# Reading the interface of a minibinder for a MIP18 family-like domain-containing protein

The target is a MIP18 family-like domain-containing protein: MNENERIKKEVISVLRQIYDPEIPVSVYDLGFIYDVAVENGNVKIAMTLTVPGCPLHQMITKQVEQGVRAIGGVKDVEVALTFDPPWTPDRITEEGKKLLRSYGYRI

The starting design is a 71-residue minibinder: QILKNIMTFLLKIDGYLIVLRFMRFKSGEEKLNVYIPNEESMSKKERKKVMKKIKKEIKKKRKEFEKLYPQ

Folding the sequences together gives this model.
């Protein structure tokens, strides 16, 4: 496993621990992460959120930046919010669905 | 169509995940998408009950969308 692949795995691990404030499932397992790119210690994350301009969304993107920046070998982090394509529930991971079921969702 | 404004709401109604997506395009056209990931599991009676609750939530959430993105 090369350094970029190690960092990417650790980024995904961090993203699985950052939760949506309204639905107690991670931003990763809700399918909000569109892309993770790692090159020479530079991490670029494309992600979405459901409500633009919500103050809680700034808190979430700051959590992502801070958590990823703490990974060994990471030099810089860029978090880009995008709404293209629009998010759909098809993006929820199987683990996300499992967690939602544990919270009583019929999904 | 060029997207101007978008707002997506994730709701829990009778245990179901309900996703409401409001969009406004630069043309002035508006669109509402309603996604119910496990809709196929609903009986006809249950679906009718859930749809009534969805209609109430659409009214509330449309007001939020208009407040954030006035015409």
């Amino acid at each position: 496993m090369n350094e970029n692949e190690r960092i990417k795995k650790e980024v995904i691990s961090v993203l699985r621990q950052i939760y949506d404030p309204e639905i107690p499932v991670s931003v990763y397992d809700l399918g909000f992460i569109y892309d993770v790119a790692v090159e020479n210690g530079n991490v670029k994350i494309a992600m979405t959120l459901t409500v633009p301009g919500c103050p809680l969304h700034q808190m979430i993107t700051k959590q992502v930046e801070q958590g990823v920046r703490a990974i060994g070998g990471v030099k810089d982090v860029e978090v880009a919010l995008t709404f293209d394509p629009p998010w759909t529930p098809d993006r929820i991971t199987e683990e996300g669905k499992k967690l939602l079921r544990s919270y009583g969702y019929r999904i | 169509q060029i997207l101007k404004n978008i707002m997506t709401f994730l709701l829990k109604i009778d245990g179901y995940l309900i996703v409401l997506r409001f969009m406004r395009f630069k043309s002035g056209e508006e669109k509402l998408n309603v996604y119910i990931p496990n809709e196929e599991s609903m009986s006809k009676k249950e679906r009718k009950k859930v749809m009534k609750k969805i209609k109430k939530e659409i009214k509330k959430k449309r007001k939020e969308f208009e407040k954030l993105y006035p015409q």

The site consists mostly of target loops. The binder's first strand runs past target I23, T50, F83 and P86, while its second and third strands cover target W87, T88 and P89. Nearby binder loops reach target R106 and I107, and binder E46 forms a salt bridge with that arginine.

Every structure and every effect on binding here is a computational prediction rather than a measurement.

## 1. G15Y

Q: In the computational model, does G15Y tighten or loosen the complex?

A: It loosens the modelled complex greatly. Binder G15 sits in a loop and shares a backbone hydrogen bond with target R106. The mutant cannot be placed reliably, so we can only infer that a bulky ring fits this turn poorly.

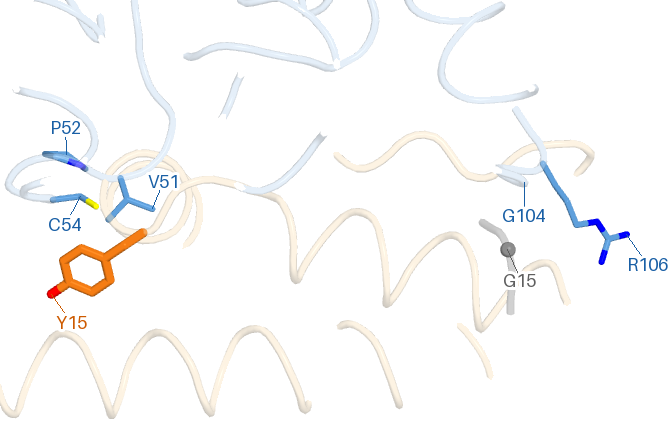
G15Y overlaid on the earlier pose, with the old residue gray, the new one orange and target residues, including G104 and R106, blue. Throughout, dashed lines are the polar contacts of just the one model drawn; a bond that most other predictions lack is treated as absent in the text.

## 2. L10T

Q: True or false: L10T strengthens predicted binding.

A: False; predicted binding gets much weaker. Binder L10, on the first strand, nestles against target I23, T50 and W87. Threonine is shorter and more polar, so it probably underfills this largely hydrophobic patch, though the mutant's position is uncertain.

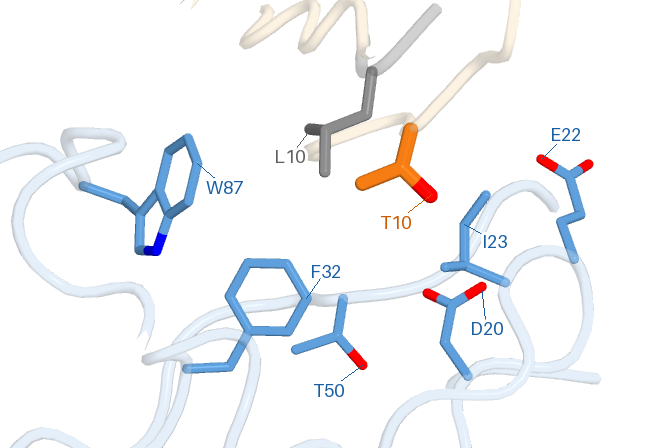
L10T with target I23, T50 and W87.

## 3. D14W

Q: Does D14W confer improved recognition of the target?

A: No, predicted recognition worsens sharply. Binder D14 only grazes target R106, and the mutant has no dependable docking, so contacts do not explain the loss. Aspartate often suits turns, and tryptophan may distort this loop.

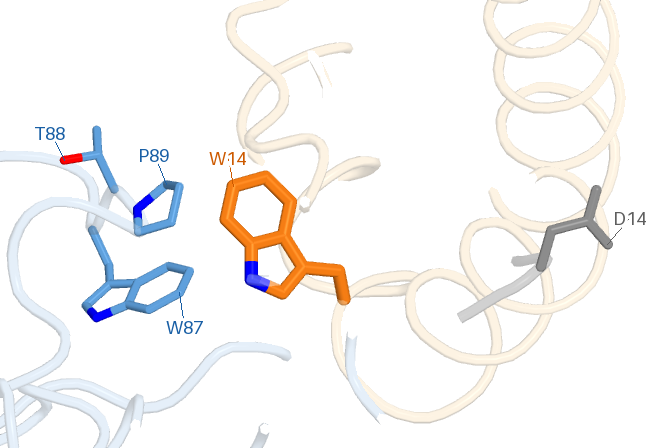
D14W overlaid on the earlier pose, with target W87, T88 and P89.

## 4. L68E

Q: Does L68E tighten or loosen the modelled complex?

A: It tightens the modelled complex, and this mutant becomes the best design so far. On the binder's helix, L68 brushes target P52, whereas E68 brushes target G53. Binder T8 also gains contact with target W87. Glutamate may suit this peripheral spot better than a hydrophobic residue, but such light contacts explain little.

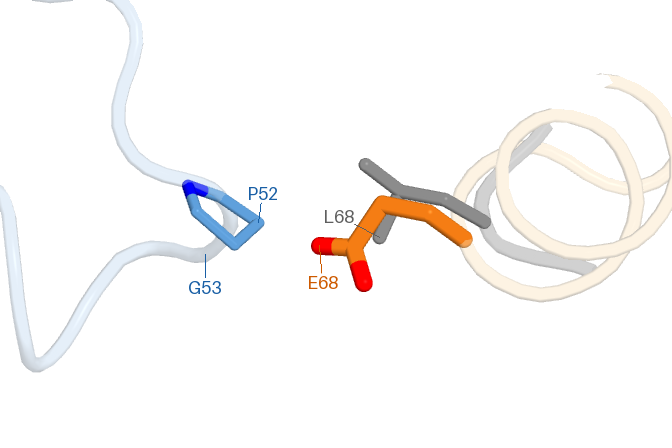
L68E with target P52 and G53.

## 5. I6M and Y16H

Q: True or false: I6M with Y16H strengthens binding.

A: False; binding is predicted to be far weaker. Binder I6, on the first strand, rests on target F83 and P86. Binder Y16, on the second, lies against target R106 and hydrogen-bonds to it. A more flexible chain or a smaller ring could weaken these contacts, but the mutant's placement is unreliable and neither mutation can be singled out.

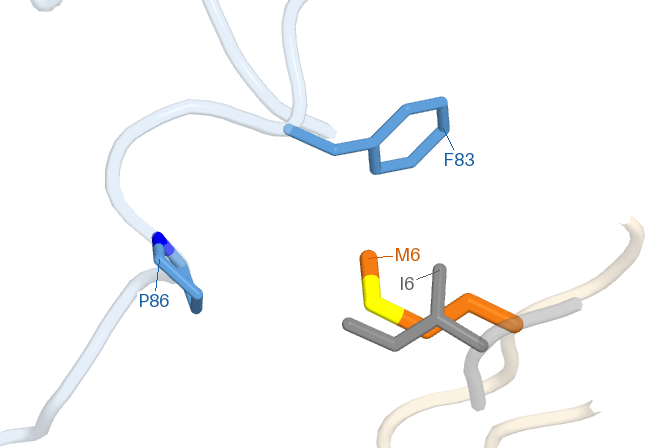
I6M with target F83 and P86.

## 6. Y16L

Q: Does Y16L improve recognition of the target?

A: No, computed recognition is much worse. Leucine still meets target R106 but cannot make tyrosine's hydrogen bond. Although binder D14 gains a hydrogen bond to that arginine, binder N38 stops packing against it, and binder P37 loses target P89 and I107. A broad aromatic face beside the arginine may steady this whole region.

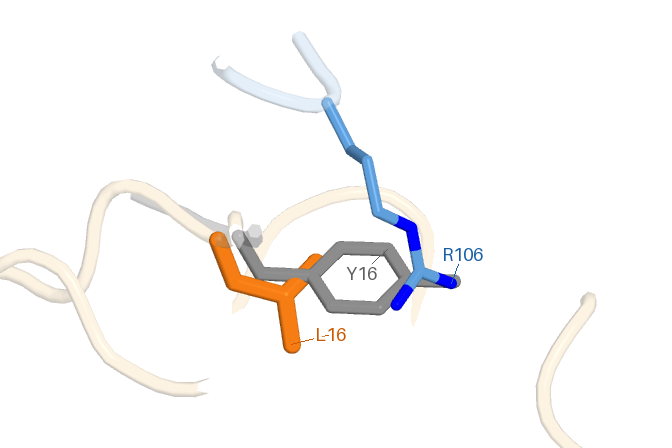
Y16L with target R106.

## 7. L17Y and Y35R

Q: In the model, do L17Y and Y35R tighten or loosen the complex?

A: They loosen the modelled complex severely, leaving its arrangement uncertain. Binder L17, on the second strand, leans on target Y105, and binder Y35, on the third, covers target T88 and P89. Added bulk at 17, a charged chain replacing the ring at 35, or both could be responsible.

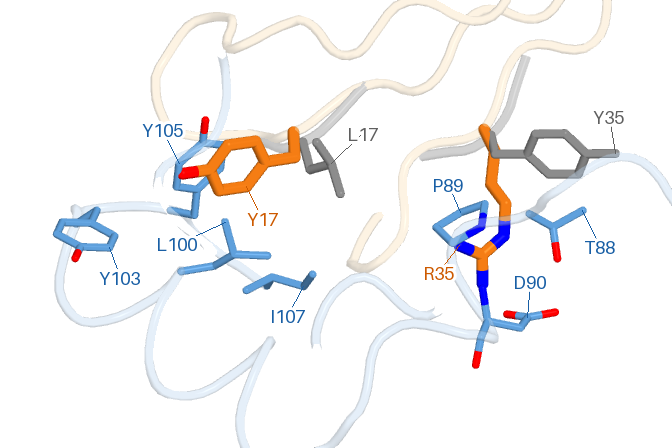
L17Y and Y35R overlaid on the earlier pose, with target T88, P89 and Y105.

## 8. N5H and V19I

Q: True or false: N5H with V19I strengthens binding.

A: False; predicted binding drops steeply, with no trustworthy placement. Binder N5, on the first strand, has no lasting target contact, while binder V19, on the second, fits against target W87 and P89. Even one extra carbon might crowd that spot, but N5H could also contribute.

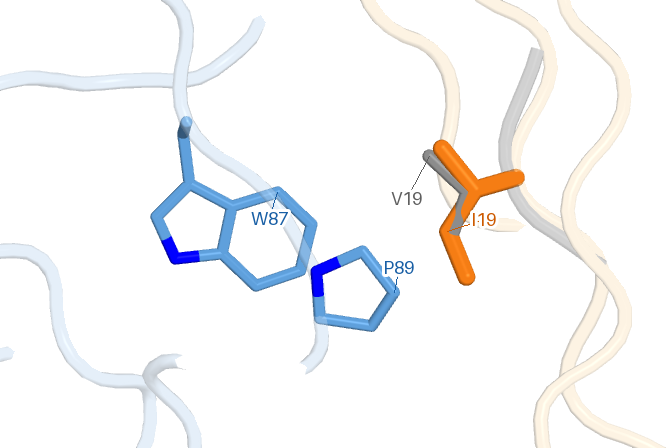
V19I with target W87 and P89.

## 9. K12V and L17W

Q: Do K12V and L17W confer improved recognition?

A: No, predicted recognition worsens greatly, and the docking is uncertain. Binder K12, on the first strand, hydrogen-bonds to the backbone of target Y103 and joins binder L17 against target Y105. Valine's side chain cannot make that bond, and tryptophan may be too large. Both mutants with a ring at 17 fare badly, but each carries a second mutation.

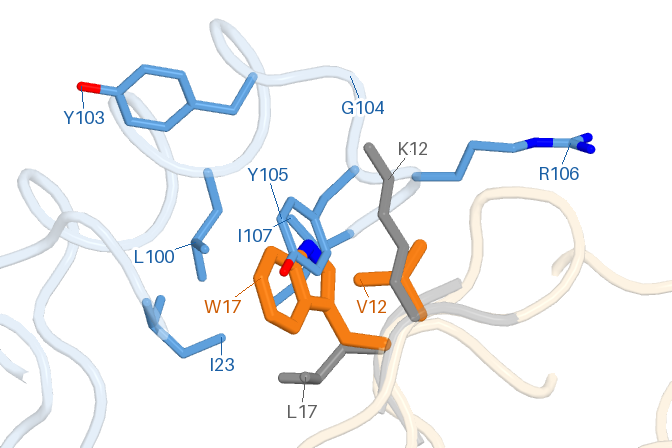
K12V and L17W overlaid on the earlier pose, with target Y103 and Y105.

## 10. E29K and E68R

Q: Do E29K and E68R tighten or loosen the modelled complex?

A: They tighten it in the model, and both are carried forward. Where binder E68 skims target G53, the longer arginine lies along target V51 and hydrogen-bonds to the backbone of P52. Binder I6 gains target P52, binder M7 shifts from target P52 to V51, and binder L10 loses target T50. Binder position 29, on the third strand, makes no steady contact either way, yet its charge reversal may still matter.

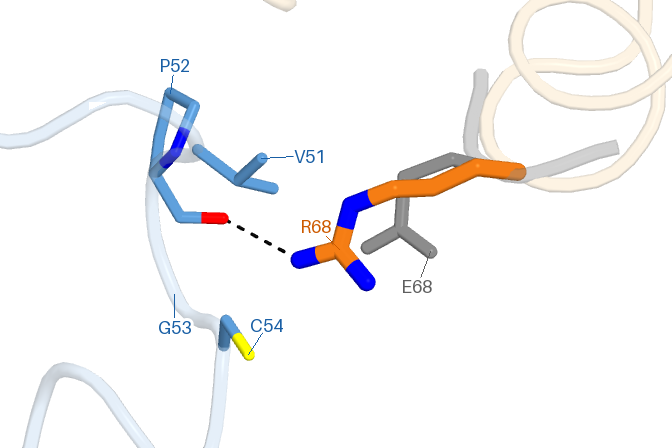
E68R with target V51, P52 and G53.

## 11. L10I and Y69L

Q: True or false: L10I with Y69L strengthens binding.

A: False; computed binding is far weaker. Binder I10 keeps leucine's contacts with target I23 and W87, while binder loop position 69 loses a faint contact with target P52. Hydrogen bonds from binder N38 to target R106 and from binder R68 to target P52 disappear. Either change in shape might shift how the binder sits.

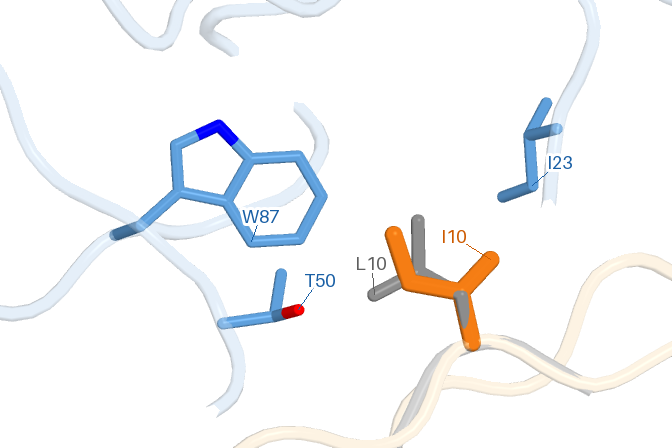
L10I with target I23, T50 and W87.

## 12. R21Q and R68E

Q: Do R21Q and R68E improve recognition of the target?

A: Yes, predicted recognition improves, and both join the best design so far. On the binder's second strand, Q21 keeps arginine's hydrogen bond to the backbone of target W87 but gives up target P86. Binder E68 trades arginine's contacts for a light touch on target G53. Binder L10 regains target T50, while binder I6 and M7 lose target P52 and V51, respectively. A compact, neutral donor at 21 may seat the sheet better, though its effect is not isolated.

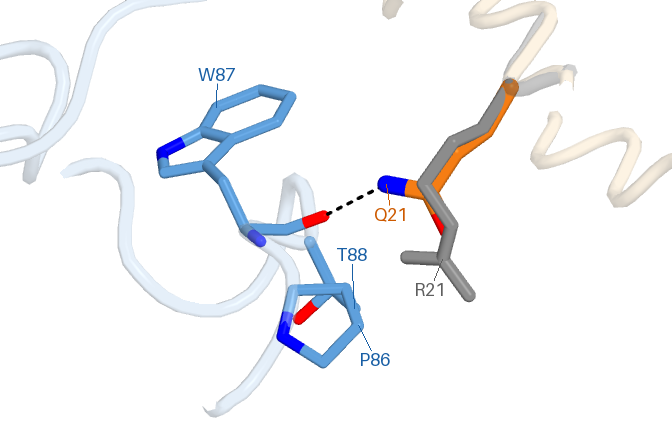
R21Q with target P86, W87 and T88.

## 13. K59P and Y69F

Q: In the model, do K59P and Y69F tighten or loosen the complex?

A: Neither; the modelled complex is about as tight, and the pair is not kept. Binder Y69 grazes target P52 and G53, whereas phenylalanine rests more fully on P52. Binder position 59 has no steady contact before or after. Proline tends to strain helices, so a cost there might offset a gain at 69.

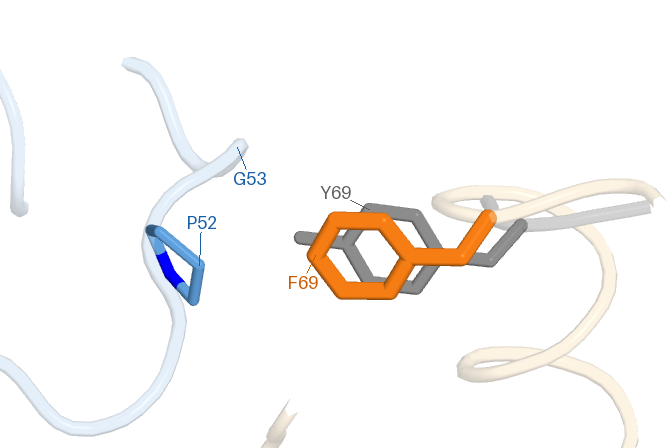
Y69F with target P52 and G53.

## 14. P37F

Q: True or false: P37F strengthens binding.

A: False; predicted binding weakens greatly. Both residues reach target P89 and I107 from a binder loop, but in the mutant binder Y35 loses target T88 and binder N38 loses target I107. Compact, rigid proline probably helps position its neighbours.

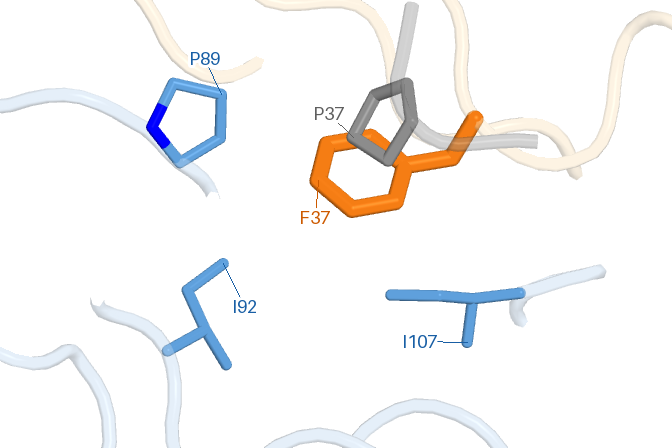
P37F with target P89, I92 and I107.

## 15. M7L and L10Q

Q: Do M7L and L10Q confer improved recognition?

A: No, modelled recognition is much poorer. Binder position 7, on the first strand, moves from skimming target T50 and V51 to resting on P52. Binder Q10 keeps target I23 and hydrogen-bonds to T50, but loses leucine's packing with T50 and W87. As with L10T, polarity seems ill suited to this patch, although M7L may share the blame.

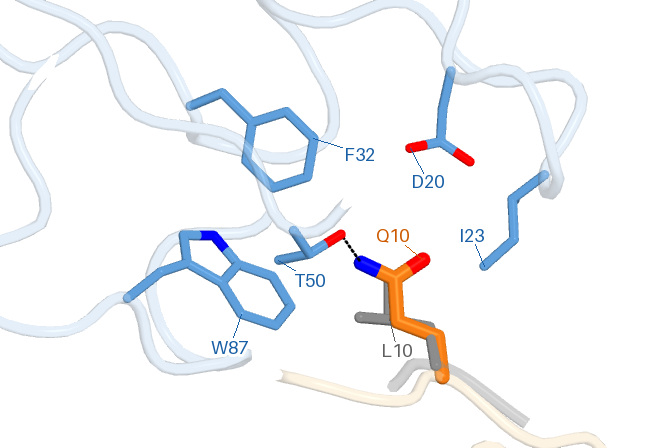
L10Q with target I23, T50 and W87.

## 16. T8W

Q: Does T8W tighten or loosen the modelled complex?

A: It loosens the modelled complex. Binder T8, on the first strand, touches target T50 and W87 and pairs backbone to backbone with T50. Tryptophan adds contacts with target F32 and L49, and replaces that pairing with hydrogen bonds to the backbones of target L49 and V51. The altered strand alignment may cost more than the extra contacts return.

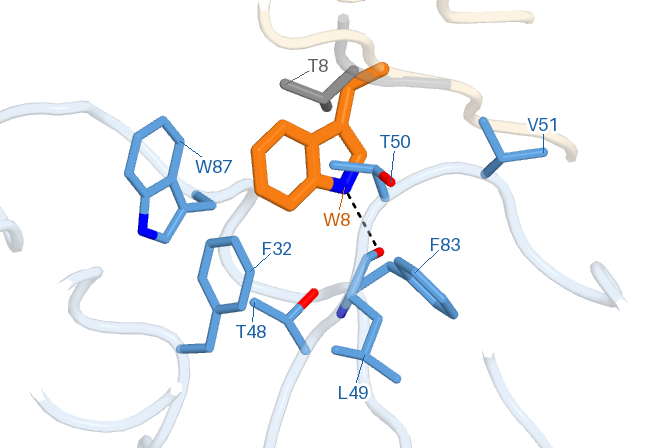
T8W with target F32, L49, T50, V51 and W87.

## 17. V19R and N38L

Q: True or false: V19R with N38L strengthens binding.

A: False; expected binding falls sharply, and the mutant finds no convincing position. V19R puts a long, charged chain where valine meets target W87 and P89. Binder N38, in a loop, contacts target R106 and I107, and leucine lacks the amide that bonds to the R106 backbone. Either mutation could account for the loss.

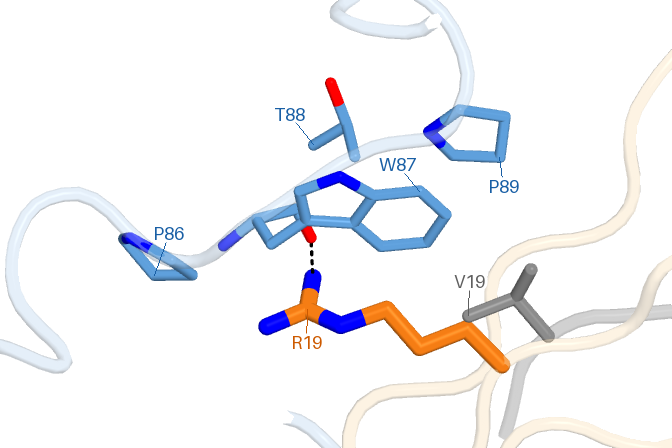
V19R with target W87 and P89.

## 18. G15Q and E68H

Q: Do G15Q and E68H improve recognition of the target?

A: No; predicted recognition is essentially unaffected, and neither is kept. Binder Q15 retains the backbone bond with target R106 and adds packing against it. Binder H68 exchanges a light touch on target G53 for a hydrogen bond to the P52 backbone. Binder M7 gains target V51 as binder L10 loses target T50. Position 15 apparently need not be glycine: flexible glutamine may fit where tyrosine does not.

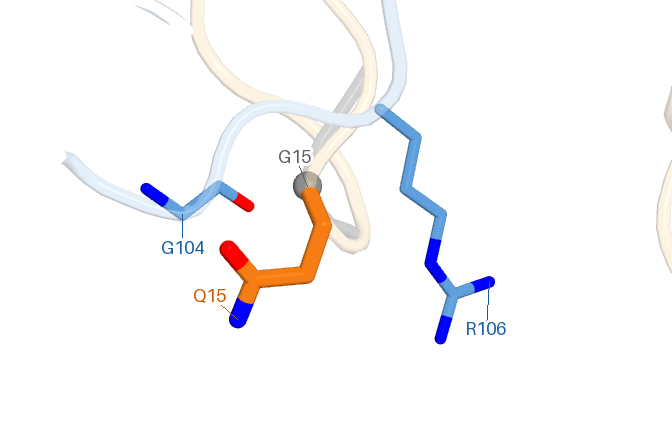
G15Q with target G104 and R106.

## 19. Y16W

Q: In the model, does Y16W tighten or loosen the complex?

A: Neither; modelled binding is about the same, so tyrosine stays. In the best design so far, binder Y16 lies against target R106 without its earlier hydrogen bond, and tryptophan does likewise. Binder M7 gains target P52, while binder N38 loses its packing with target R106. Alongside Y16L, this suggests that a large aromatic face matters more than the hydroxyl.

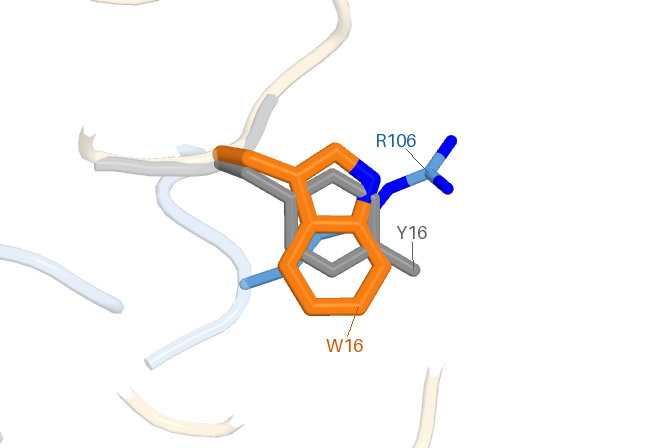
Y16W with target R106.

## What this target wants from a binder

The best design overall is mutant 12, which differs from the start by R21Q, E29K and L68E and is predicted to bind far better, with a confidently modelled interface.

Its sequence is: QILKNIMTFLLKIDGYLIVLQFMRFKSGKEKLNVYIPNEESMSKKERKKVMKKIKKEIKKKRKEFEKEYPQ

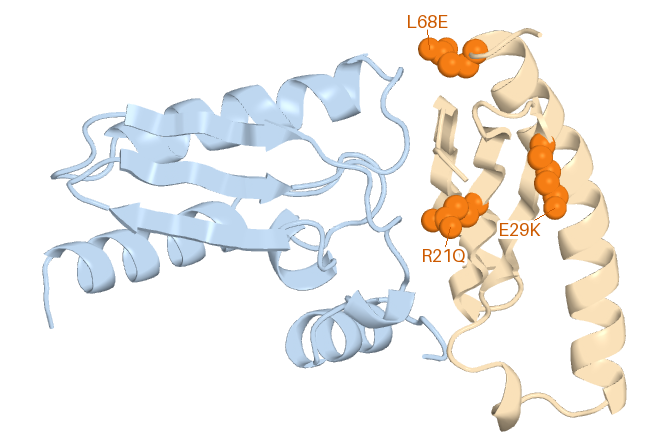
The whole final complex, with the target pale blue, the binder pale orange and the side chains that differ from the start as orange spheres.

The predictions favor closely fitting hydrophobic side chains on the binder's sheet. The clearest case is L10 against target I23, T50 and W87. Evidence from paired mutations also supports I6 against target F83 and P86, L17 against target Y105, V19 against target W87 and P89, and Y35 over target T88 and P89.

Around these, the favored design hydrogen-bonds to the target's backbone: binder T8 to T50, K12 to Y103, Q21 to W87, and G15 and N38 to R106. Target R106 also pairs with binder E46 and appears to prefer tyrosine or tryptophan at binder position 16, while binder P37 supports the neighbouring contacts. At the edge, glutamate is favored over leucine at binder position 68.

The predictions argue against polar residues at binder position 10, leucine at 16, and bulky rings at 8, 14, 15 and 37. Less certainly, they also disfavor larger side chains at 17 and 19. Across this site, they tend to reward preserving the fit of strands and loops over simply adding contacts.